Walking through the mutations of a minibinder against a DUF3553 domain protein

The target is a DUF3553 domain-containing protein from Leptospirillum, and the binder is a 94-residue minibinder.

Target sequence: MIDDPEITTRVFLRFSDRASHRDHPEWGEGKVVHLSTSTLPGGAAYVRILFEDGQERTFNNDLNDDRCAYYMGLVKVIKGPGGILFQR
Starting binder sequence: MTLAERYERRIMALIAKFNASSDKSAVLDEIVAVSREMMEEIPDLREFLALRMILDSFLHFSVPAALAGRKEALQAELEAHRLRVREERRRRQQ

Computed backbone of the complex, before any changes:
Amino acid sequence: MIDDPEITTRVFLRFSDRASHRDHPEWGEGKVVHLSTSTLPGGAAYVRILFEDGQERTFNNDLNDDRCAYYMGLVKVIKGPGGILFQR
Amino acid sequence: MTLAERYERRIMALIAKFNASSDKSAVLDEIVAVSREMMEEIPDLREFLALRMILDSFLHFSVPAALAGRKEALQAELEAHRLRVREERRRRQQ
């Protein structure tokens, strides 16, 4: 159970979020299926994502880490208020 | 309402306008302008990243290939800004 504000603000993807990889369109869209976030100071954060190609892949999920998937090409799918703002 | 929340509303409204517009190039220019304003006005890295995630999602999923150059230019500006803000934060903490 992660209620620590530092962990909450440094985590890129959360449970049930969707994401796509800029450099791997052949993977299709992914959905977060598992989170592993250490509560220890300096602890690691990882995310496992199931993509439409059927493969699960694990990424660094810590926005404070230069290896975070966000900086390595993963794009979070975000919808705006009032419904559909982005085309697939 | 915080300043970051006001930018989120403005950006979301412009994204909706972009999706509905026949002149997507003009609305993209508006989004670029608001994004540059936001980068100047939002000093907090966490708040900036939250707003950038919205912009990155929009740029990746909604911007057509004909506008790829402007998409890539804004993406590069956003990353350059992140690095500047992160370095400023690091220096203040030394």

The structures and binding effects described here are plausible, but all of them were computed and none was measured.

Trial 1 made one mutation, F61Y, in the starting design, which served as the first current lead. Phe61 sits on the binder's third helix, where it rested against Ser20 and Val77 of the target. The modeled complex suggested that F61Y, versus the lead, tightened binding to the target, so it was carried forward. Tyr61 still touched Val77, reached Val75, and formed hydrogen bonds with Ser20 and with the backbone of Ser20 and Val75. The likely reason is that tyrosine keeps the aromatic ring and adds a hydroxyl that can hydrogen-bond.

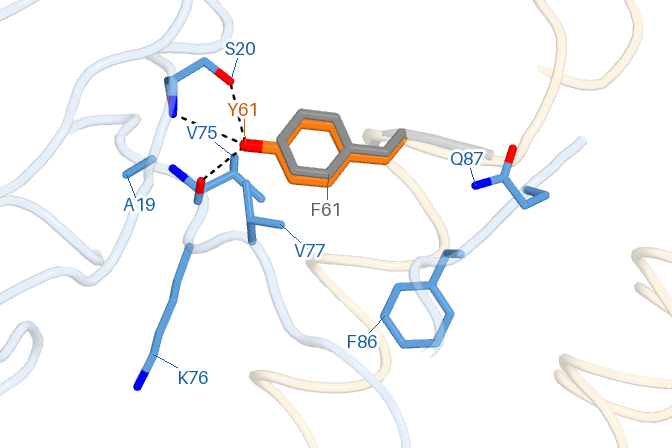
Close-up of F61Y with target residues Ser20, Val75 and Val77; the old side chain is gray, the new one orange and the target blue. Here and below, any dashes link polar atoms that lie close in one sampled model; only those that persist from model to model count as bonds in the text.

Trial 2 tested I54D, also on the third helix. Ile54 touched the target's Ile78, one hydrophobic side chain against another. For the I54D variant, the predicted strength of binding shrank, and the current lead stayed in place. Asp54 contacted the target's Ile84 instead of Ile78. A negative charge probably suits this hydrophobic neighborhood poorly.

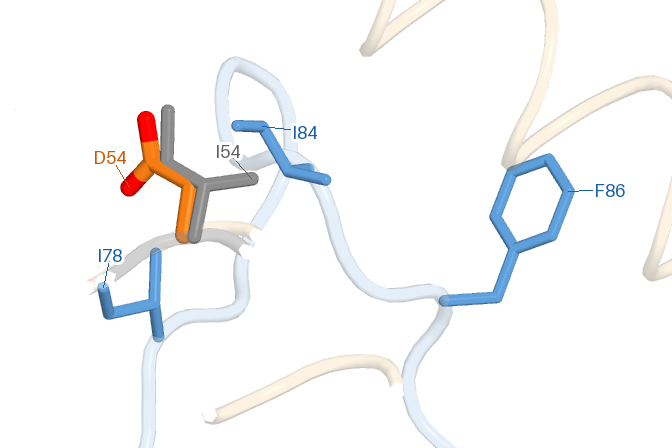
Close-up of I54D with target residues Ile78, Ile84 and Phe86.

Trial 3 combined S57V and R89S. Ser57, on the third helix, hydrogen-bonded to the backbone of the target's Lys76 and Ile78 and also touched Ile78 and Phe86. Arg89, on the fourth helix, made only slight contact with the target's Asn64. With both mutations, the complex was predicted to be much less stable than the current lead, which was kept. The model could not place this variant reliably, so its contacts are unknown. Valine cannot make the side-chain hydrogen bonds that serine made, which may have contributed, but the two mutations were not separated.

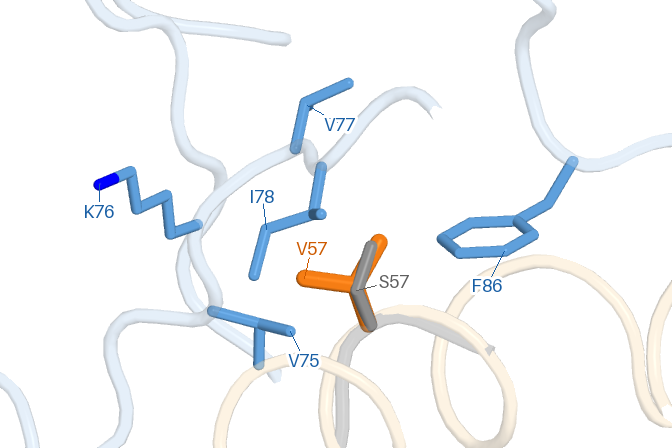
Close-up of S57V, laid onto the earlier design's pose, with target residues Lys76, Ile78 and Phe86.

Trial 4 changed three residues: R52T, F58V and R82F. On the third helix, Arg52 hydrogen-bonded to and lay against the target's Tyr70, while Phe58 only grazed Phe86. On the fourth helix, Arg82 rested on the target's Tyr71. Relative to the current lead, predicted binding deteriorated sharply, and the trio was dropped. No dependable pose emerged. Threonine is much shorter than arginine and may have lost Tyr70, but the trial cannot say which mutation did the damage.

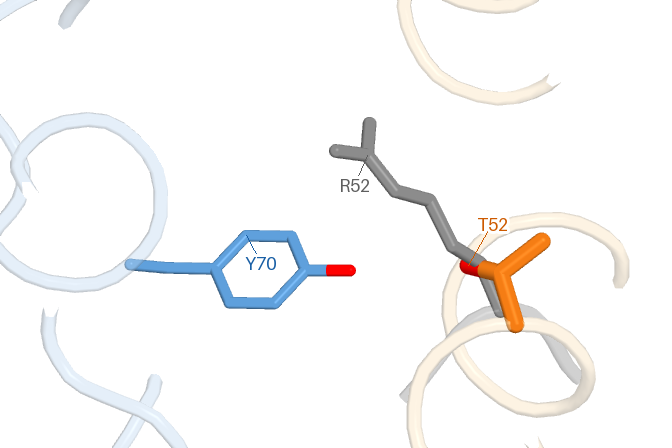
Close-up of R52T, laid onto the earlier design's pose, with target residue Tyr70.

Trial 5 paired I15Y with R82L. Ile15, on the first helix, touched the target's Phe86, and Arg82 again lay against Tyr71. Applied to this binder, the pair was predicted to be beneficial for binding the target, and it joined F61Y in the current lead. Leu82 kept the contact with Tyr71, while Tyr15 made only a faint contact with Ile78. Leucine may suit the aromatic face of Tyr71 without needing a charge, but the credit cannot be divided between the two mutations.

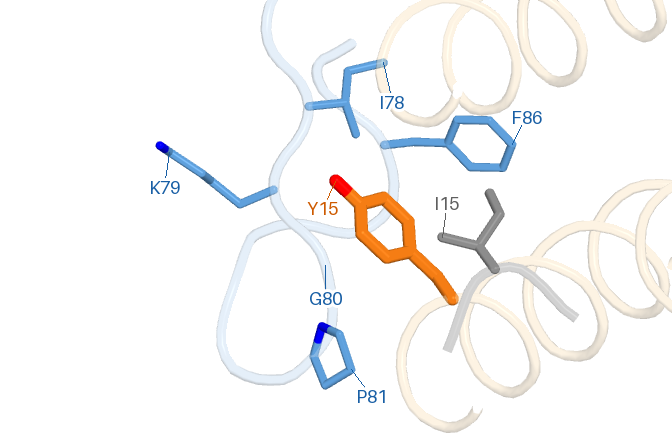
Close-up of I15Y with target residues Ile78, Lys79, Gly80 and Phe86.

Trial 6 combined V34A, Y61F and R89E. Val34, on the second helix, had no steady contact with the target. Tyr61 held the hydrogen bonds gained in trial 1 and touched Ser20, Val75 and Val77. Arg89 barely met Asn64. The modeled complex suggested that the three together, versus the current lead, tightened binding, so all three were carried forward. Phe61 gave up the hydrogen bonds but touched Ser20, Val77 and Lys79. Neither Ala34 nor Glu89 held a steady contact. Elsewhere, the binder's Glu5 met the target's Phe86, and Glu8 met Gly83 and hydrogen-bonded to the backbone of Ile84. These gains on the first helix may explain the result, though not which mutation brought them.

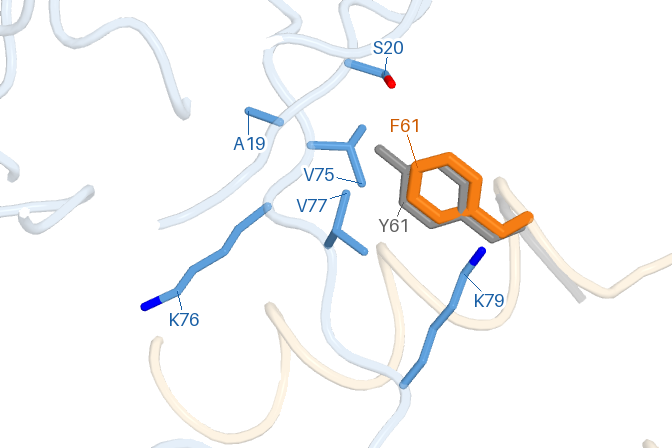
Close-up of Y61F with target residues Ser20, Val75, Val77 and Lys79.

Trial 7 paired M53R with I54Y. Met53, on the third helix, sat among the target's Phe12, Leu63 and Tyr70, and neighboring Ile54 touched Ile78. For this variant, the predicted strength of binding shrank greatly, and the current lead was kept. The new side chains could not be located with confidence. A positive charge at 53 would probably be unwelcome among hydrophobic and aromatic residues, although I54Y may share the blame.

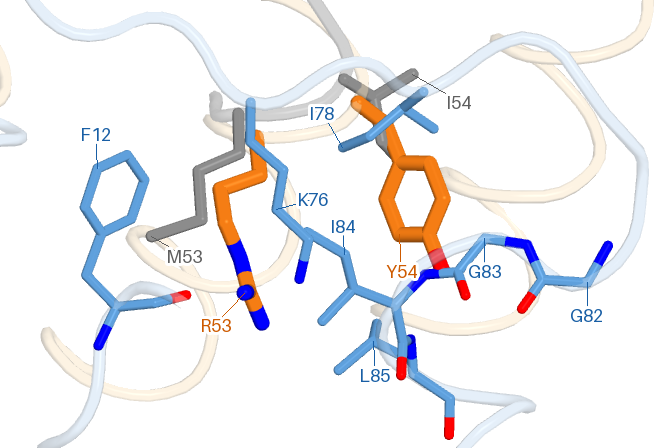
Close-up of M53R and I54Y, laid onto the earlier design's pose, with target residues Phe12, Ile78 and Ile84.

Trial 8 tested M53F alone, at the same spot among Phe12, Leu63 and Tyr70. Assuming the binder acquired M53F, the complex was predicted to be less stable than the current lead, which stayed unchanged. Phe53 still touched all three target residues, so the local contacts do not explain the loss. However, Glu5 and Glu8 on the first helix lost contacts with Phe86, Gly83 and the Ile84 backbone, perhaps because the bulkier ring disturbed the fit.

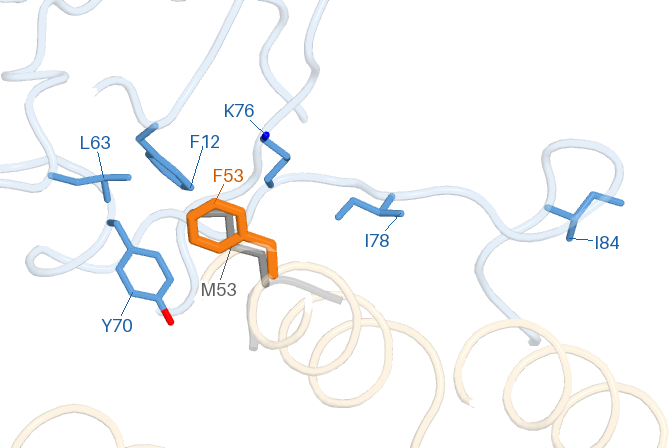
Close-up of M53F with target residues Phe12, Leu63 and Tyr70.

Trial 9 joined D56Y and H60L on the third helix. Asp56 formed a salt bridge with the target's Arg22 and hydrogen-bonded to Tyr70, while His60 touched Arg22 and Val75. Relative to the current lead, predicted binding deteriorated markedly, and neither mutation was kept. The variant had no trustworthy pose. Losing the negative charge opposite Arg22 is a plausible cause, but H60L was not tested separately.

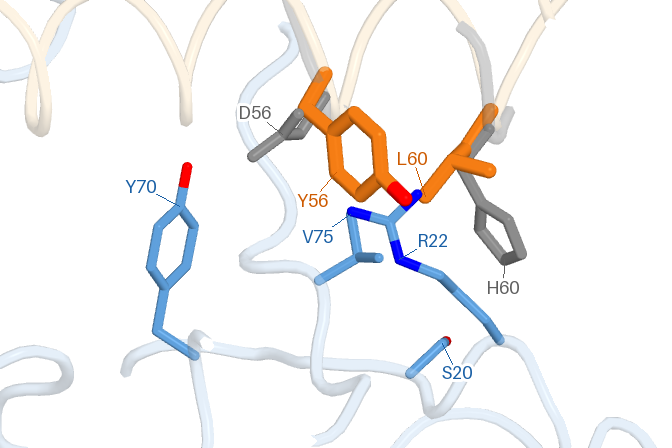
Close-up of D56Y and H60L, laid onto the earlier design's pose, with target residues Arg22, Tyr70 and Val75.

Trial 10 paired E8I with R86W. Glu8 touched the target's Gly83 and Leu85 and hydrogen-bonded to the backbone of Ile84 and Leu85. Arg86, on the fourth helix, made a salt bridge with Asp66 and lay against Tyr71. Applied to this binder, the pair was predicted to be strongly detrimental to binding, and the current lead remained. The binder shifted on the target. Ile8 held no steady contact, and Trp86 touched Asn64 and Tyr71 without the salt bridge. Replacing two charged residues with uncharged ones probably cost those polar interactions.

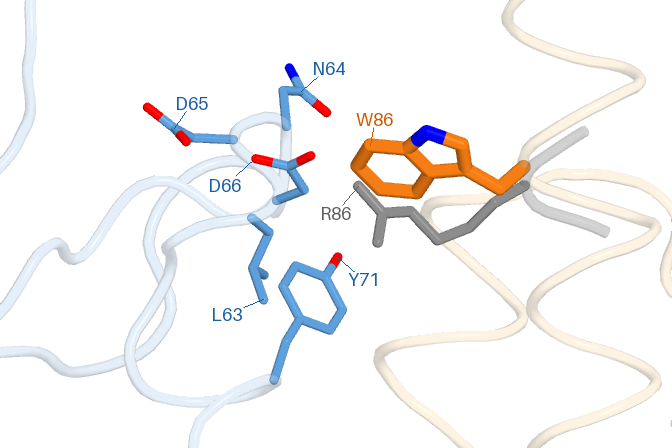
Close-up of R86W with target residues Asn64, Asp66 and Tyr71.

Trial 11 combined A50Q and F61R on the third helix. Ala50 touched the target's Ile84 and Leu85, and Phe61 touched Ser20, Val77 and Lys79. The modeled complex suggested that the pair, versus the current lead, loosened binding considerably, and it was set aside. Gln50 lost its steady contacts. Arg61 formed a salt bridge with the target's Glu29 and kept Val77, and the binder's His60 gained a hydrogen bond to Ser20, yet Glu8 lost its contacts. The new polar interactions evidently did not compensate in the prediction, perhaps because the aromatic ring at 61 was gone.

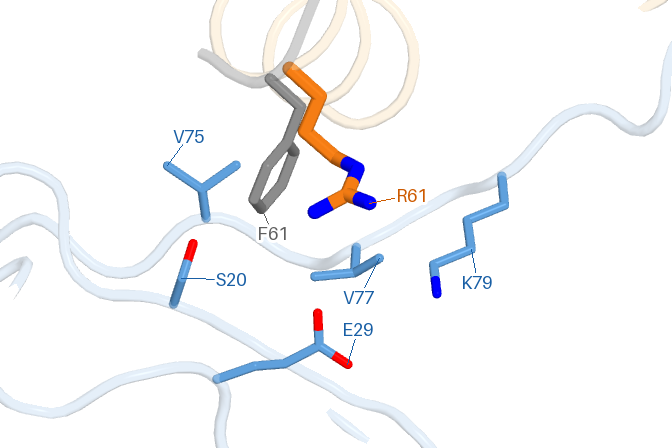
Close-up of F61R with target residues Ser20, Glu29, Val77 and Lys79.

Trial 12 paired S57L with R86Y. Ser57 touched Ile78 and hydrogen-bonded to its backbone, while Arg86 held its salt bridge with Asp66 and its contact with Tyr71. For this variant, the predicted strength of binding shrank greatly, so the current lead stood. Its pose was too uncertain to read. Leucine cannot replace serine's hydrogen bond, nor tyrosine arginine's positive charge, and either loss could matter.

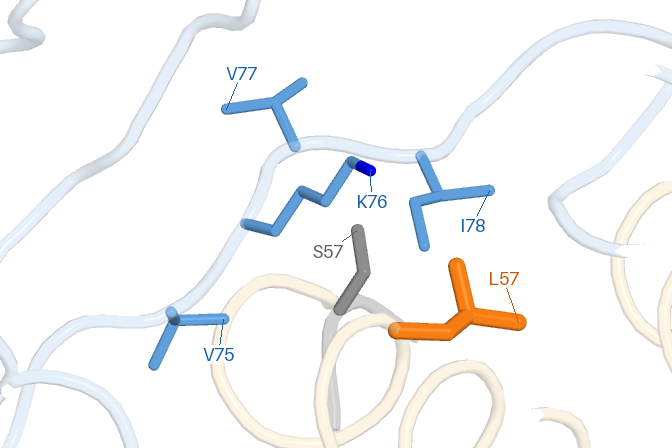
Close-up of S57L, laid onto the earlier design's pose, with target residues Lys76, Val77 and Ile78.

Trial 13 tested F61M by itself, where Phe61 touched Ser20, Val77 and Lys79. With this mutation, the complex was predicted to be much less stable than the current lead, which was retained. The model offered no reliable placement for Met61. Methionine is hydrophobic but has no aromatic ring, which suggests that the ring itself matters here.

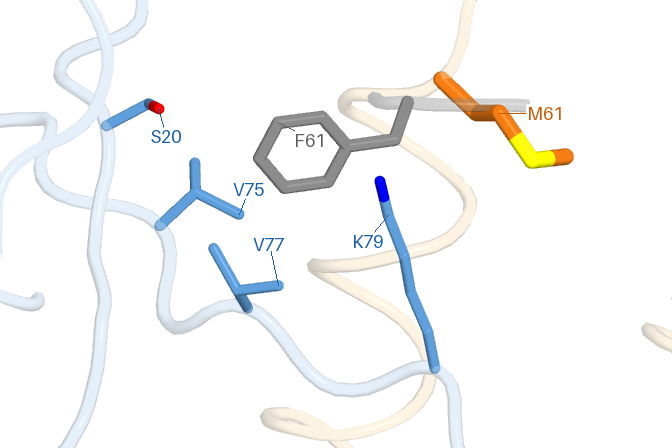
Close-up of F61M, laid onto the earlier design's pose, with target residues Ser20, Val77 and Lys79.

Trial 14 changed R52A, D56W and L82F. Arg52 hydrogen-bonded to Tyr70 but lay close to the target's like-charged Arg22. Asp56 bridged to Arg22 and hydrogen-bonded to Tyr70, and Leu82 touched Tyr71. Relative to the current lead, predicted binding deteriorated severely, and the trio was rejected. No pose could be trusted. Alanine and tryptophan together removed a charged pair of side chains around Tyr70, a likely but unproven cause.

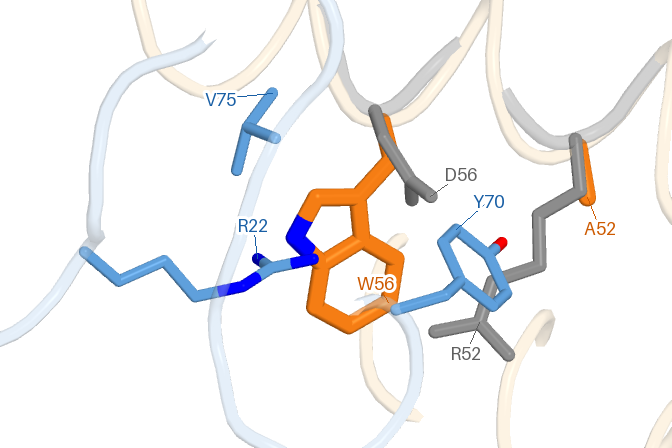
Close-up of R52A and D56W, laid onto the earlier design's pose, with target residues Arg22 and Tyr70.

Trial 15 tested M53L alone, again beside Phe12, Leu63 and Tyr70. Applied to this binder, M53L was predicted to be highly detrimental to binding the target, and the current lead held. The binder shifted, Leu53 kept Phe12 and Tyr70 but lost Leu63, and Glu5 and Glu8 lost contacts on the first helix. Leucine is also hydrophobic, so polarity does not explain the loss; the site seems sensitive to side-chain shape.

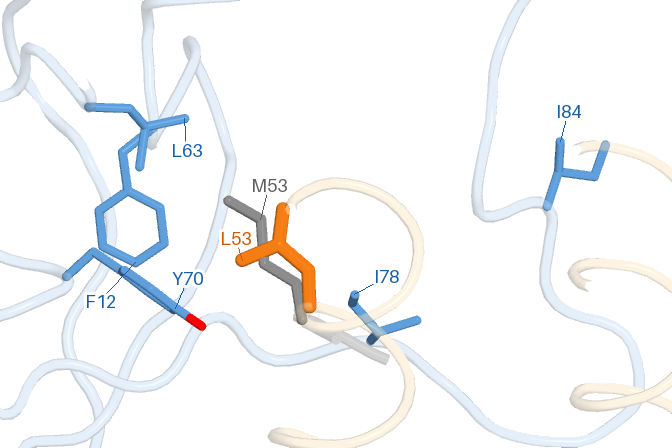
Close-up of M53L with target residues Phe12, Leu63 and Tyr70.

Trial 16 paired E5R with E8D on the first helix. Glu5 touched Leu85 and Phe86, and Glu8 touched Gly83 and Leu85 while hydrogen-bonding to the backbone of Ile84 and Leu85. The modeled complex suggested that the pair, versus the current lead, loosened binding substantially, and it was not adopted. The contacts could not be resolved. Aspartate keeps the charge of glutamate but is shorter, so reach may matter at 8, while E5R reverses a charge; the two effects remain mixed.

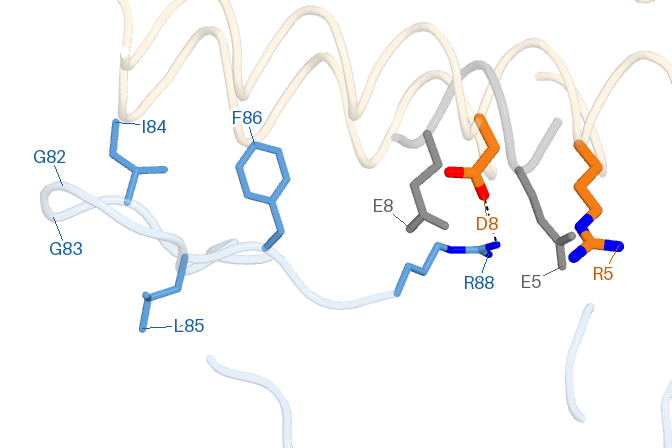
Close-up of E5R and E8D with target residues Gly83, Ile84, Leu85 and Phe86.

Trial 17 combined S57L, H60L and L82M. Ser57 hydrogen-bonded to the Ile78 backbone, His60 touched Arg22 and Val75, and Leu82 touched Tyr71. For this variant, the predicted strength of binding fell steeply, leaving the current lead in place. The pose was again unreliable. Two polar residues had become hydrophobic, which may have cost serine's hydrogen bond, but no single mutation can be blamed.

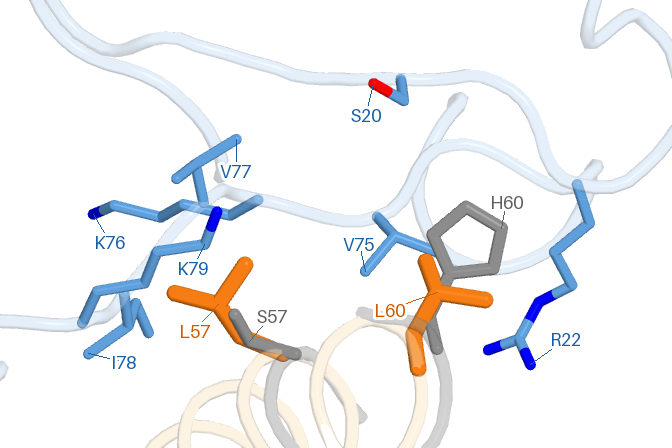
Close-up of S57L and H60L, laid onto the earlier design's pose, with target residues Arg22, Val75 and Ile78.

Trial 18 changed R9I, Y15E and I54M. Arg9, on the first helix, had no steady contact with the target. Tyr15 hydrogen-bonded to the Ile78 backbone and touched Lys79, and Ile54 touched Ile78. With these mutations, the complex was predicted to be much less stable than the current lead, which was kept. The binder moved, and none of the three new side chains held a steady contact. Glu5, Glu8 and Ala50 also lost contacts. Glutamate lacks tyrosine's aromatic ring, a possible factor among several.

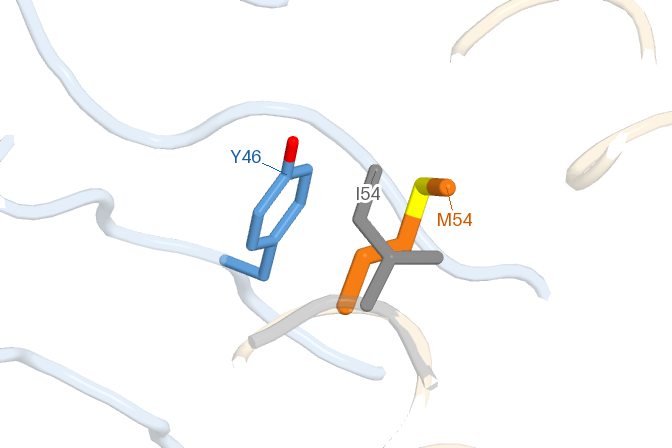
Close-up of I54M, with the old binder laid onto the new pose, and target residue Tyr46.

Trial 19 combined E8D, F61W and R86M. Glu8 held the backbone of Ile84 and Leu85, Phe61 touched Ser20, Val77 and Lys79, and Arg86 bridged to Asp66. Relative to the current lead, predicted binding deteriorated greatly, and the lead was unchanged. The variant could not be placed with confidence. Methionine cannot form arginine's salt bridge, and tryptophan is larger than phenylalanine, but their effects cannot be separated.

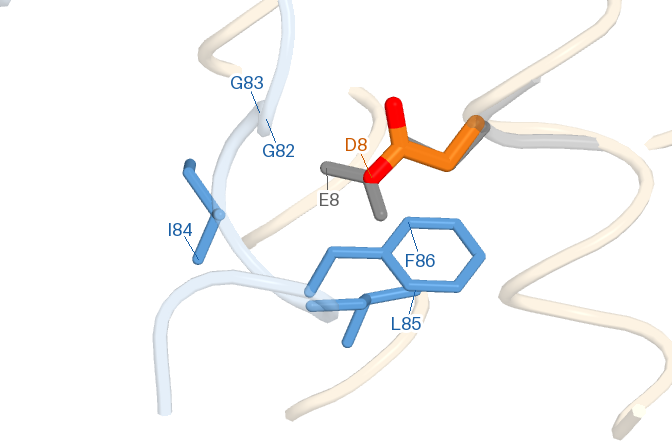
Close-up of E8D, laid onto the earlier design's pose, with target residues Gly83, Ile84 and Leu85.

That was the last trial. The overall best was the design from trial 6, predicted to bind far better than the start. It carries I15Y, V34A, R82L and R89E, with position 61 back to phenylalanine.

Final binder sequence: MTLAERYERRIMALYAKFNASSDKSAVLDEIVAASREMMEEIPDLREFLALRMILDSFLHFSVPAALAGRKEALQAELEAHLLRVREEERRRQQ

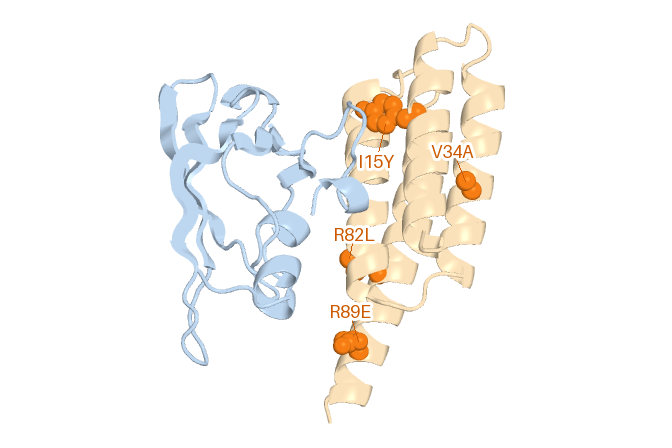
The whole final complex, with the target pale blue, the binder pale orange and the side chains that differ from the start shown as orange spheres.

Overall, the predictions favor a binder whose third helix carries most of the interface, supported by the first and fourth. Position 61 wants an aromatic side chain of moderate size: phenylalanine and tyrosine both served, while methionine alone was much worse. Position 53 wants methionine, since phenylalanine and leucine each weakened predicted binding on their own. Position 54 favors isoleucine against Ile78, and aspartate there should be avoided.

The polar positions are less certain, because their mutations were tested only in combinations. The predictions favor keeping Ser57 for the Ile78 backbone, Asp56 for Arg22 and Tyr70, Arg52 for Tyr70, Arg86 for Asp66, and Glu8 for the backbone of Ile84 and Leu85. His60 and the small Ala50 are also best left alone. Tyrosine at 15 and leucine at 82 arrived together in an improved design, so their separate value is unknown. The main things to avoid are hydrophobic replacements for these polar residues and charges placed against the target's hydrophobic patches.